Designing a minibinder against a DUF2491 domain-containing protein

An exposed β-strand flanked by acidic side chains poses an awkward chemical problem. Its backbone groups, aromatic rings and carboxylates are all accessible to water, and a binder must compensate for whatever water it displaces. The target here, a DUF2491 domain-containing protein (possibly just one domain of it), presents such a site to a 92-residue minibinder. All structures are models, and every effect on binding comes from computation rather than experiment.

Target sequence: MFGKLFGRKDQPSGPALPIIRNVTIGRTVVLDPLAWRRLGAETKFALDRDTLEITAQGLIQLNDGAFVHRFYTEDEILFQVVSDDREGQKANDFTVFVPWASEYPADRTDHELWSQRLRSRTFQPEGLPAYTRLWFGDEAEQQDPVTLWEDVYYARDAQTPDRRLFQTVMLFHRDLLDGDGRELLLALTLEPEDSKDVSHETMIGLPLSVGEFRA

Starting binder: GPLSVTIFGKRRTVLLADRYSEDLDPSDATPLTFDPDDDSDENRRNLKLLRALRRSYRAIADAEPDDPAKIRVDGDTYAVRLFGDKVVVAKV

Predicted starting complex, target first:
């Protein structure tokens, strides 16, 4: 009869998903298209639009205590924010990633070769230039990638993740415009908790300054 | 029913062809389908193709008929071509 006691029947005990600089599920992120258009033909980053309608939110806590907030469109463009805090008050890194390639390995040998590529100083996806390892620097010939769990939510008020995704990830980069621009490559093995299928994914990233987006 | 994918802001019907050529004609391809109650190898392969297509649109947009984008699923290679409101995956 009295429905005011929301918590009496189904009190939310799951995470209050953080809202990062007004970005949350159901909001639109507006990008400054000069962010990639000024890079011209040198960049492999491209979008067919300057708005991102957010339909999913991923949350990652890294081993060093930092948080990664991933905001996805329906067609899997990713607006990513790194922050020292869960609520994003100390957000310090903003990137748009667009998918490049997704493949399912034929066998364990194929997967092992991919795993070795993730450890390498350089990485060249088919159809792209070579990139150099950014995380941990490029001094070592071999470097273990980062492993992480991502909790993905499809609704703002979700109590538990809709999906959990184990990932083995390395970030690579290259300079553009003689050092006046940068392009990122995210390479990873994706292992959803609810599937036995493992995939190999690459995404092209564009770093953004705070003035290059709004929500 | 027939599967679709959004690539560059446009929803495209996914078609499967038996083999790739530079003269690929989408009228010779058949709709890719998925039935969640079907546990066959072909049905699982179709879902993997759809998922890989969703995450490969940039490579697809950059490709040319003589150097098409490729996706690899379980040891098979598929070339990918856009034809307006259709996308064709063709075994190589």
């Amino acid at each position: 009869m009295f429905g005011k006691l929301f918590g009496r029947k189904d009190q939310p005990s799951g995470p209050a998903l953080p809202i990062i600089r007004n970005v949350t599920i159901g909001r639109t992120v507006v990008l400054d298209p000069l962010a990639w258009r000024r890079l011209g033909a040198e960049t492999k980053f491209a979008l067919d639009r300057d708005t991102l309608e957010i339909t999913a939110q991923g949350l990652i806590q890294l081993n060093d205590g930092a948080f990664v907030h991933r905001f996805y469109t329906e067609d899997e463009i990713l607006f990513q924010v790194v922050s020292d805090d869960r609520e994003g008050q100390k957000a310090n890194d903003f990137t748009v990633f667009v998918p490049w390639a997704s493949e399912y390995p034929a066998d364990r040998t194929d997967h092992e070769l991919w795993s070795q590529r993730l450890r390498s100083r350089t990485f060249q996806p088919e159809g792209l230039p070579a990139y150099t390892r950014l995380w941990f620097g490029d001094e070592a010939e071999q470097q273990d990638p980062v492993t992480l769990w991502e909790d993905v939510y499809y609704a703002r008020d979700a109590q538990t993740p809709d999906r959990r995704l184990f990932q083995t990830v390395m970030l690579f980069h290259r300079d553009l415009l003689d050092g006046d621009g940068r392009e990122l490559l995210l390479a990873l093995t994706l292992e959803p908790e609810d599937s036995k299928d493992v995939s190999h994914e690459t995404m092209i990233g564009l770093p953004l300054s705070v003035g290059e987006f709004r929500a | 029913g027939p599967l679709s994918v959004t690539i560059f802001g446009k929803r495209r019907t996914v078609l499967l062809a038996d083999r790739y050529s530079e003269d690929l004609d989408p009228s010779d391809a058949t709709p890719l389908t998925f039935d969640p109650d079907d546990d066959s190898d072909e049905n699982r392969r179709n879902l993997k193709l759809l998922r890989a297509l969703r995450r490969s649109y940039r490579a697809i947009a950059d490709a040319e008929p003589d150097d098409p984008a490729k996706i690899r699923v379980d040891g098979d290679t598929y070339a990918v071509r856009l034809f307006g409101d259709k996308v064709v995956v063709a075994k190589v």

The binder lays its first helix along the target strand running from V98 to Y104, while its third strand and the following loop meet the backbone of target Y104. Each candidate carries replacements in the binder and is compared with the incumbent, the best design so far.

1. The candidate combines G9N and A52Y. Binder G9, in a loop, hydrogen-bonds through its backbone to target D48, and A52, on the helix, rests against target S102. It ranks far lower, and no reliable complex emerges. Tyrosine may be too large for the space, or the loop may need glycine's flexibility; the pairing leaves this unresolved.

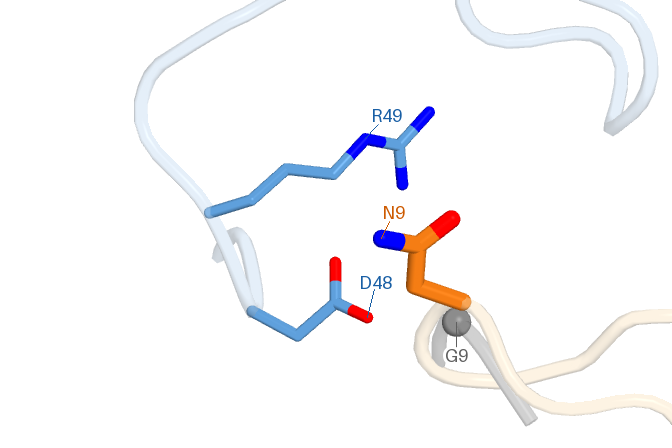
G9N overlaid on the incumbent's pose near target D48 and R49, with the old side chain gray, the new one orange and target residues blue. These views use one predicted model apiece and draw its polar contacts as dashes; some don't hold up in repeat predictions, and the text doesn't count them.

2. Y57D replaces a helix tyrosine that lies against target I77 and P99. Predicted binding is sharply reduced, and the binder's placement becomes uncertain. A likely reason is that aspartate brings a negative charge to a partly nonpolar patch close to target D48 and D75.

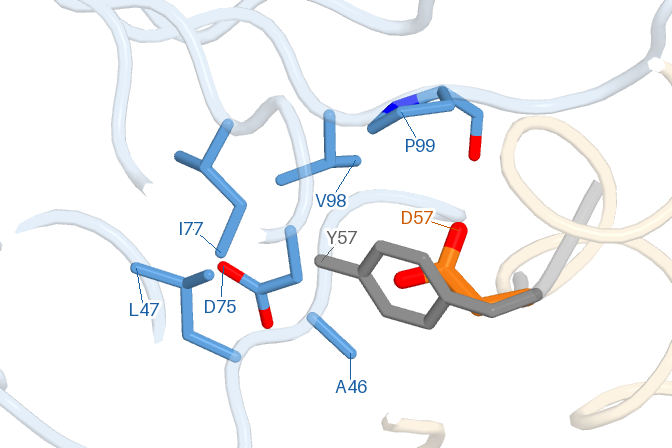
Y57D overlaid on the incumbent's pose, with target D75, I77, V98 and P99.

3. Next come R51F, A59L and D76T. On the helix, R51 grazes target S102 and Y104 and A59 contacts target W100; binder D76, on the fourth strand, has no consistent partner. The candidate ranks higher and becomes the incumbent. L59 packs against target W100 and adds a backbone hydrogen bond to it, F51 remains peripheral, and T76 makes no lasting contact. Binder Y57 also gains a hydrogen bond to target D48. Better burial of the tryptophan is a plausible cause, although no replacement is isolated.

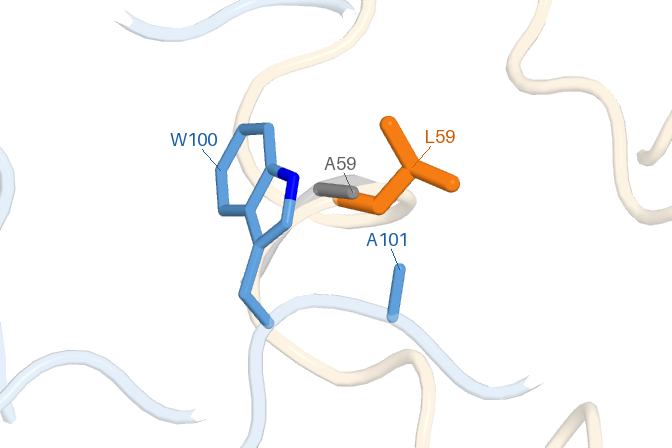
A59L beside target W100 and A101.

4. K48Q is paired with Y57F. Binder K48, on the helix, lies against target Y104 and forms a salt bridge with target D197, while Y57 hydrogen-bonds to target D48. The pair is predicted to impair binding severely, leaving no dependable pose. Glutamine lacks the charge and phenylalanine the hydroxyl needed for those polar contacts, and either loss could contribute.

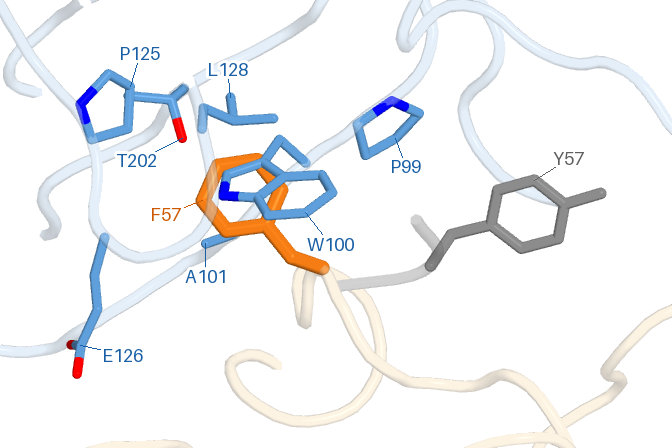
Y57F overlaid on the incumbent's pose, with target P99, W100 and A101 among the residues drawn.

5. The helix receives K48Y, A52S and R54Y. Binder K48 and R54 form salt bridges with target D197 and E76, respectively, and A52 touches target S102. This candidate ranks much lower, without a convincing docked arrangement. Removing positive charges from an acidic interface is probably costly, though serine, a poorer helix former than alanine, may share the blame.

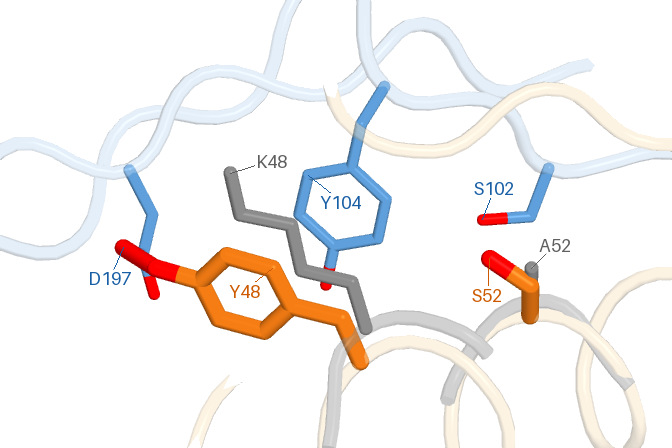
K48Y and A52S with target S102, Y104 and D197.

6. A61E alters a helix position with no persistent target contact. Predicted binding is reduced. E61 also finds no partner, but binder Y57 loses its bond to target D48, and binder R58 loses packing on target V98 and a backbone bond to P99. Added negative charge may act indirectly; the contacts offer no direct explanation.

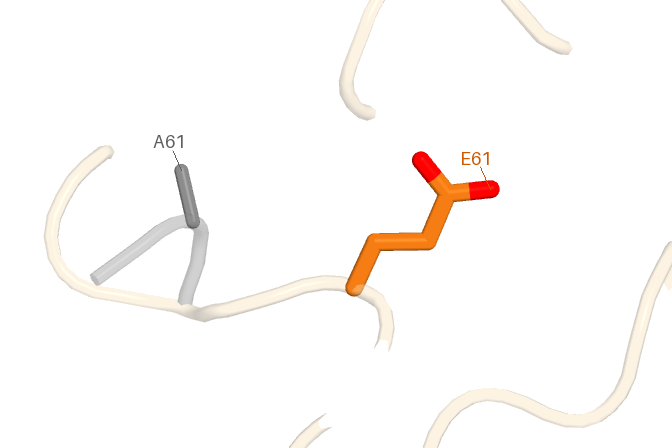
A61E, with the earlier binder overlaid on the new pose and no target residue near enough to draw.

7. A52V enlarges the helix alanine that sits on target S102. The replacement is predicted to improve binding and is carried forward. Valine reaches across target S102, E103 and Y104, while binder F51 settles against target Y104 and E201, and binder L59 against target A101. A compact nonpolar branch appears to fill space that alanine leaves open.

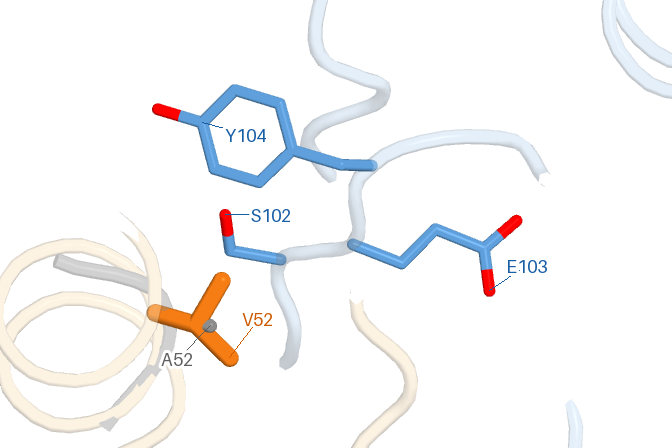
A52V against target S102, E103 and Y104.

8. L59F, D74L and G75V are made together. Binder L59 covers target W100 and A101; in the loop, D74 shares a backbone hydrogen bond with target Y104, and G75 brushes target Y104 through A106. Predicted binding is greatly reduced, and the model cannot place the binder with assurance. Phenylalanine may crowd the tryptophan, or the loop may fail to hold its shape without aspartate and glycine.

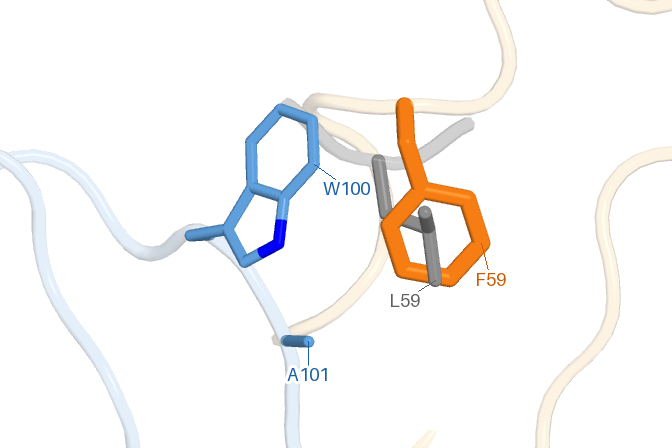
L59F overlaid on the incumbent's pose beside target W100 and A101.

9. Y57K accompanies R72K. Binder Y57 bonds to target D48, and R72, on the third strand, forms salt bridges with target E103 and E126 and a backbone bond with Y104. Predicted binding is essentially unchanged, so the incumbent stays. K57 bonds to the backbone of target D75, while K72 keeps its backbone bond but loses the salt bridges. Neither original side chain seems indispensable, although gains and losses may cancel.

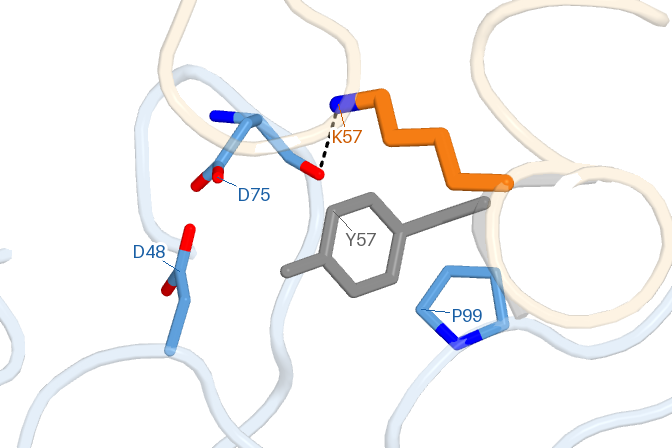
Y57K with target D48, D75 and P99.

10. D62S shortens a helix residue that packs against target W100. The candidate ranks about level with the incumbent and is not kept. Serine only skims the tryptophan, while binder Y57 gains contact with target I77 and binder R58 bonds to the backbone of target K44. The aspartate apparently contributes little.

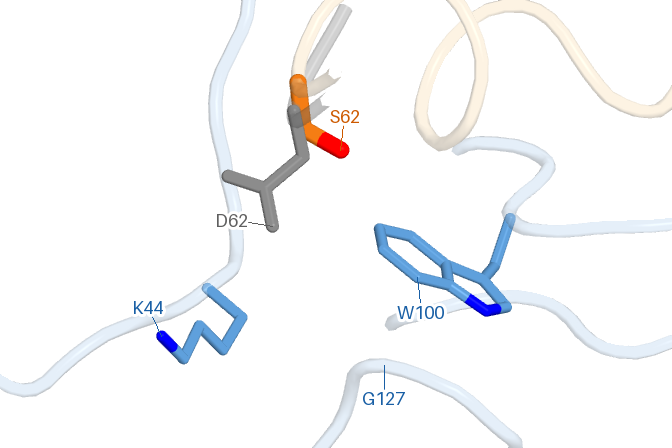
D62S with target K44, W100 and G127.

11. R44M replaces a helix arginine that forms a salt bridge with target D197. Predicted binding is about the same, and the incumbent is retained. Methionine makes no sustained target contact. The bridge seems expendable, perhaps because binder K48 remains available to pair with the same aspartate.

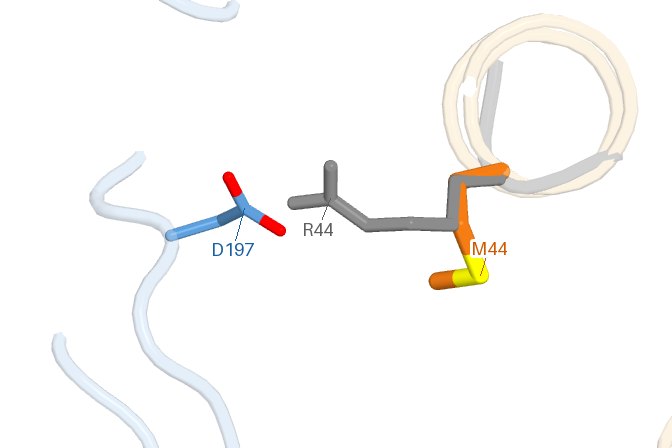
R44M near target D197.

12. R58Y changes a helix residue that stretches over target A46, V98, P99 and W100 and shares a backbone bond with P99. The candidate ranks lower. Of those contacts, tyrosine retains only W100, and binder L59 slips off target A101. Arginine's long, flexible chain probably follows this surface better than a rigid ring can.

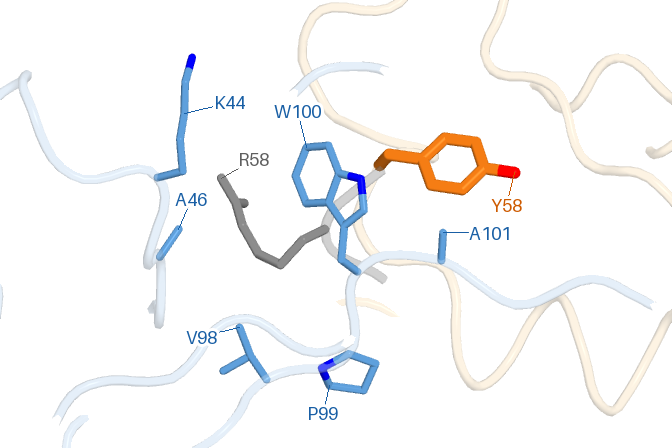
R58Y with target A46, V98, P99 and W100.

13. Y57I is combined with D62S, at helix positions that bond to target D48 and pack on target W100, respectively. Predicted binding is improved, and both replacements enter the incumbent. I57 only lightly touches target W100, while S62 packs against it. Binder R54 gains a salt bridge with target E74, and binder R58 a hydrogen bond to the backbone of target A46, though it gives up some other contacts. Since D62S alone is neutral, the gain probably comes from isoleucine or the combination, perhaps by letting the helix reseat.

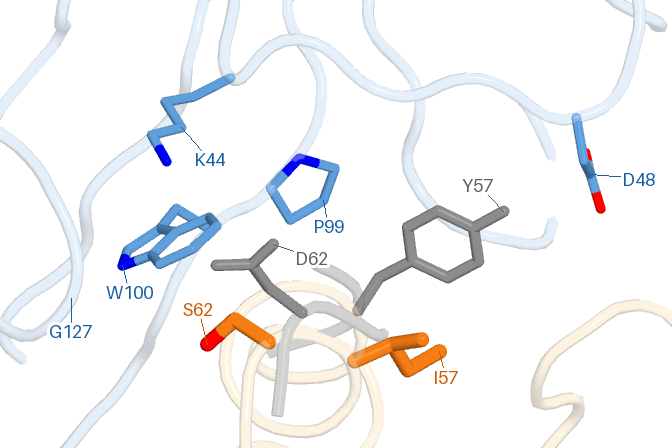
Y57I and D62S with target D48, P99 and W100.

14. The candidate carries F51L, R72M and V73I. Binder F51 lies against target Y104 and E201; on the third strand, R72 pairs with target E126 and the backbone of Y104, and V73 packs on Y104. The combination is predicted to impair binding. L51 and I73 make only glancing contact with the tyrosine. M72 keeps the backbone bond and meets target P105, but cannot form a salt bridge. Looser packing around target Y104 and the lost charge are both plausible causes.

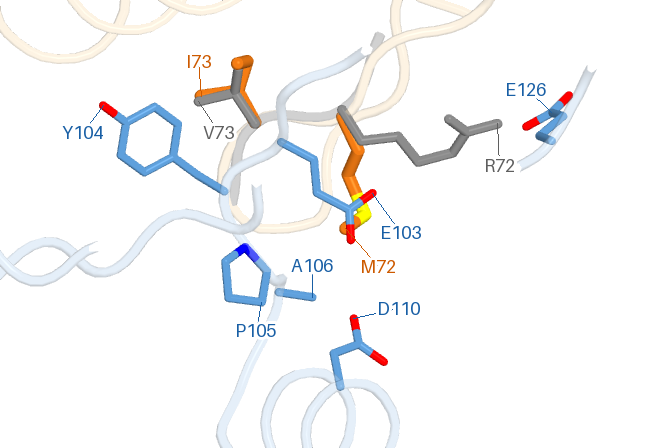
R72M and V73I with target E103, Y104, P105 and E126.

15. L59Q, R72E and V73K are introduced together. Binder L59 contacts target W100, A101 and E126, R72 bridges to target E126 and bonds to the backbone of Y104, and V73 rests on that tyrosine. The candidate ranks far below the incumbent, with no well-defined binding mode. Polar groups replace nonpolar packing, and a glutamate is likely to repel target E126, but these effects cannot be separated.

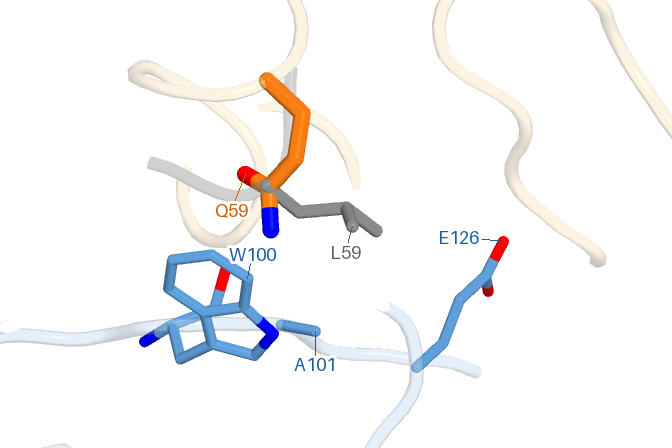
L59Q overlaid on the incumbent's pose, with target W100, A101 and E126.

16. F8A is paired with S56R. Binder F8, in a loop, makes marginal contact with target D48, and S56, on the helix, hydrogen-bonds to the backbone of target S102. Predicted binding is strongly reduced, and no trustworthy pose results. Arginine may not fit where serine approaches the strand so closely, though removing the phenylalanine could also weaken the binder's fold.

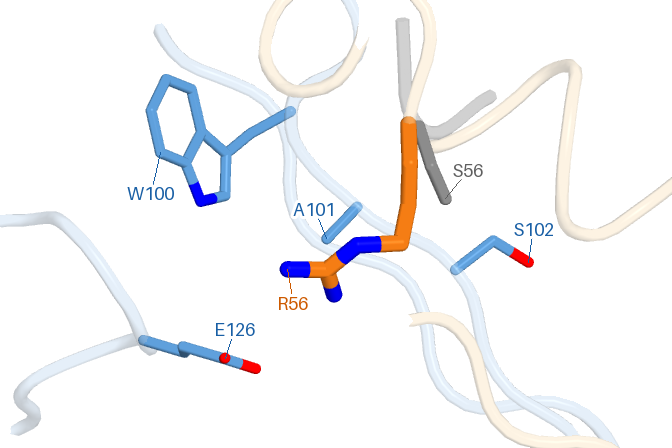
S56R overlaid on the incumbent's pose, with target W100, A101, S102 and E126.

The best design is candidate 13, which carries R51F, A52V, Y57I, A59L, D62S and D76T. It ranks far higher than the starting binder, and its interface is predicted with confidence.

Final binder: GPLSVTIFGKRRTVLLADRYSEDLDPSDATPLTFDPDDDSDENRRNLKLLFVLRRSIRLIASAEPDDPAKIRVDGTTYAVRLFGDKVVVAKV

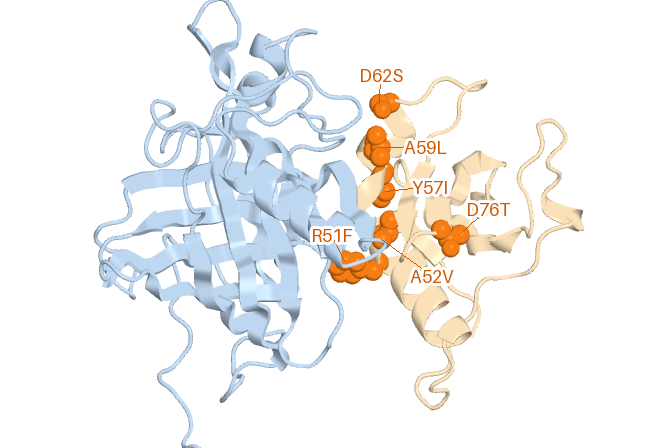
The final complex, with the target pale blue, the binder pale orange and side chains that differ from the start shown as orange spheres.

The predictions favor a binder that covers the target strand from V98 to Y104 with closely fitted side chains. Valine at binder position 52 and arginine at 58 have the most direct support. Evidence from combined replacements also favors leucine at 59 against target W100, F51 and V73 against target Y104, isoleucine at 57, a small serine at 56 and an intact D74–G75 loop.

Around this center, the favored design sets binder K48 opposite target D197, R54 opposite E74 and E76, R55 opposite E76 and E201, and R72 opposite E126. Binder positions 44 and 62 are more forgiving. The predictions argue against negative charge at binder positions 57 and 61 and against tyrosine at 58. More tentatively, they discourage bulky side chains at 52, 56 and 59, polar ones at 59 and 73, and loss of positive charge at 48, 54 and 72.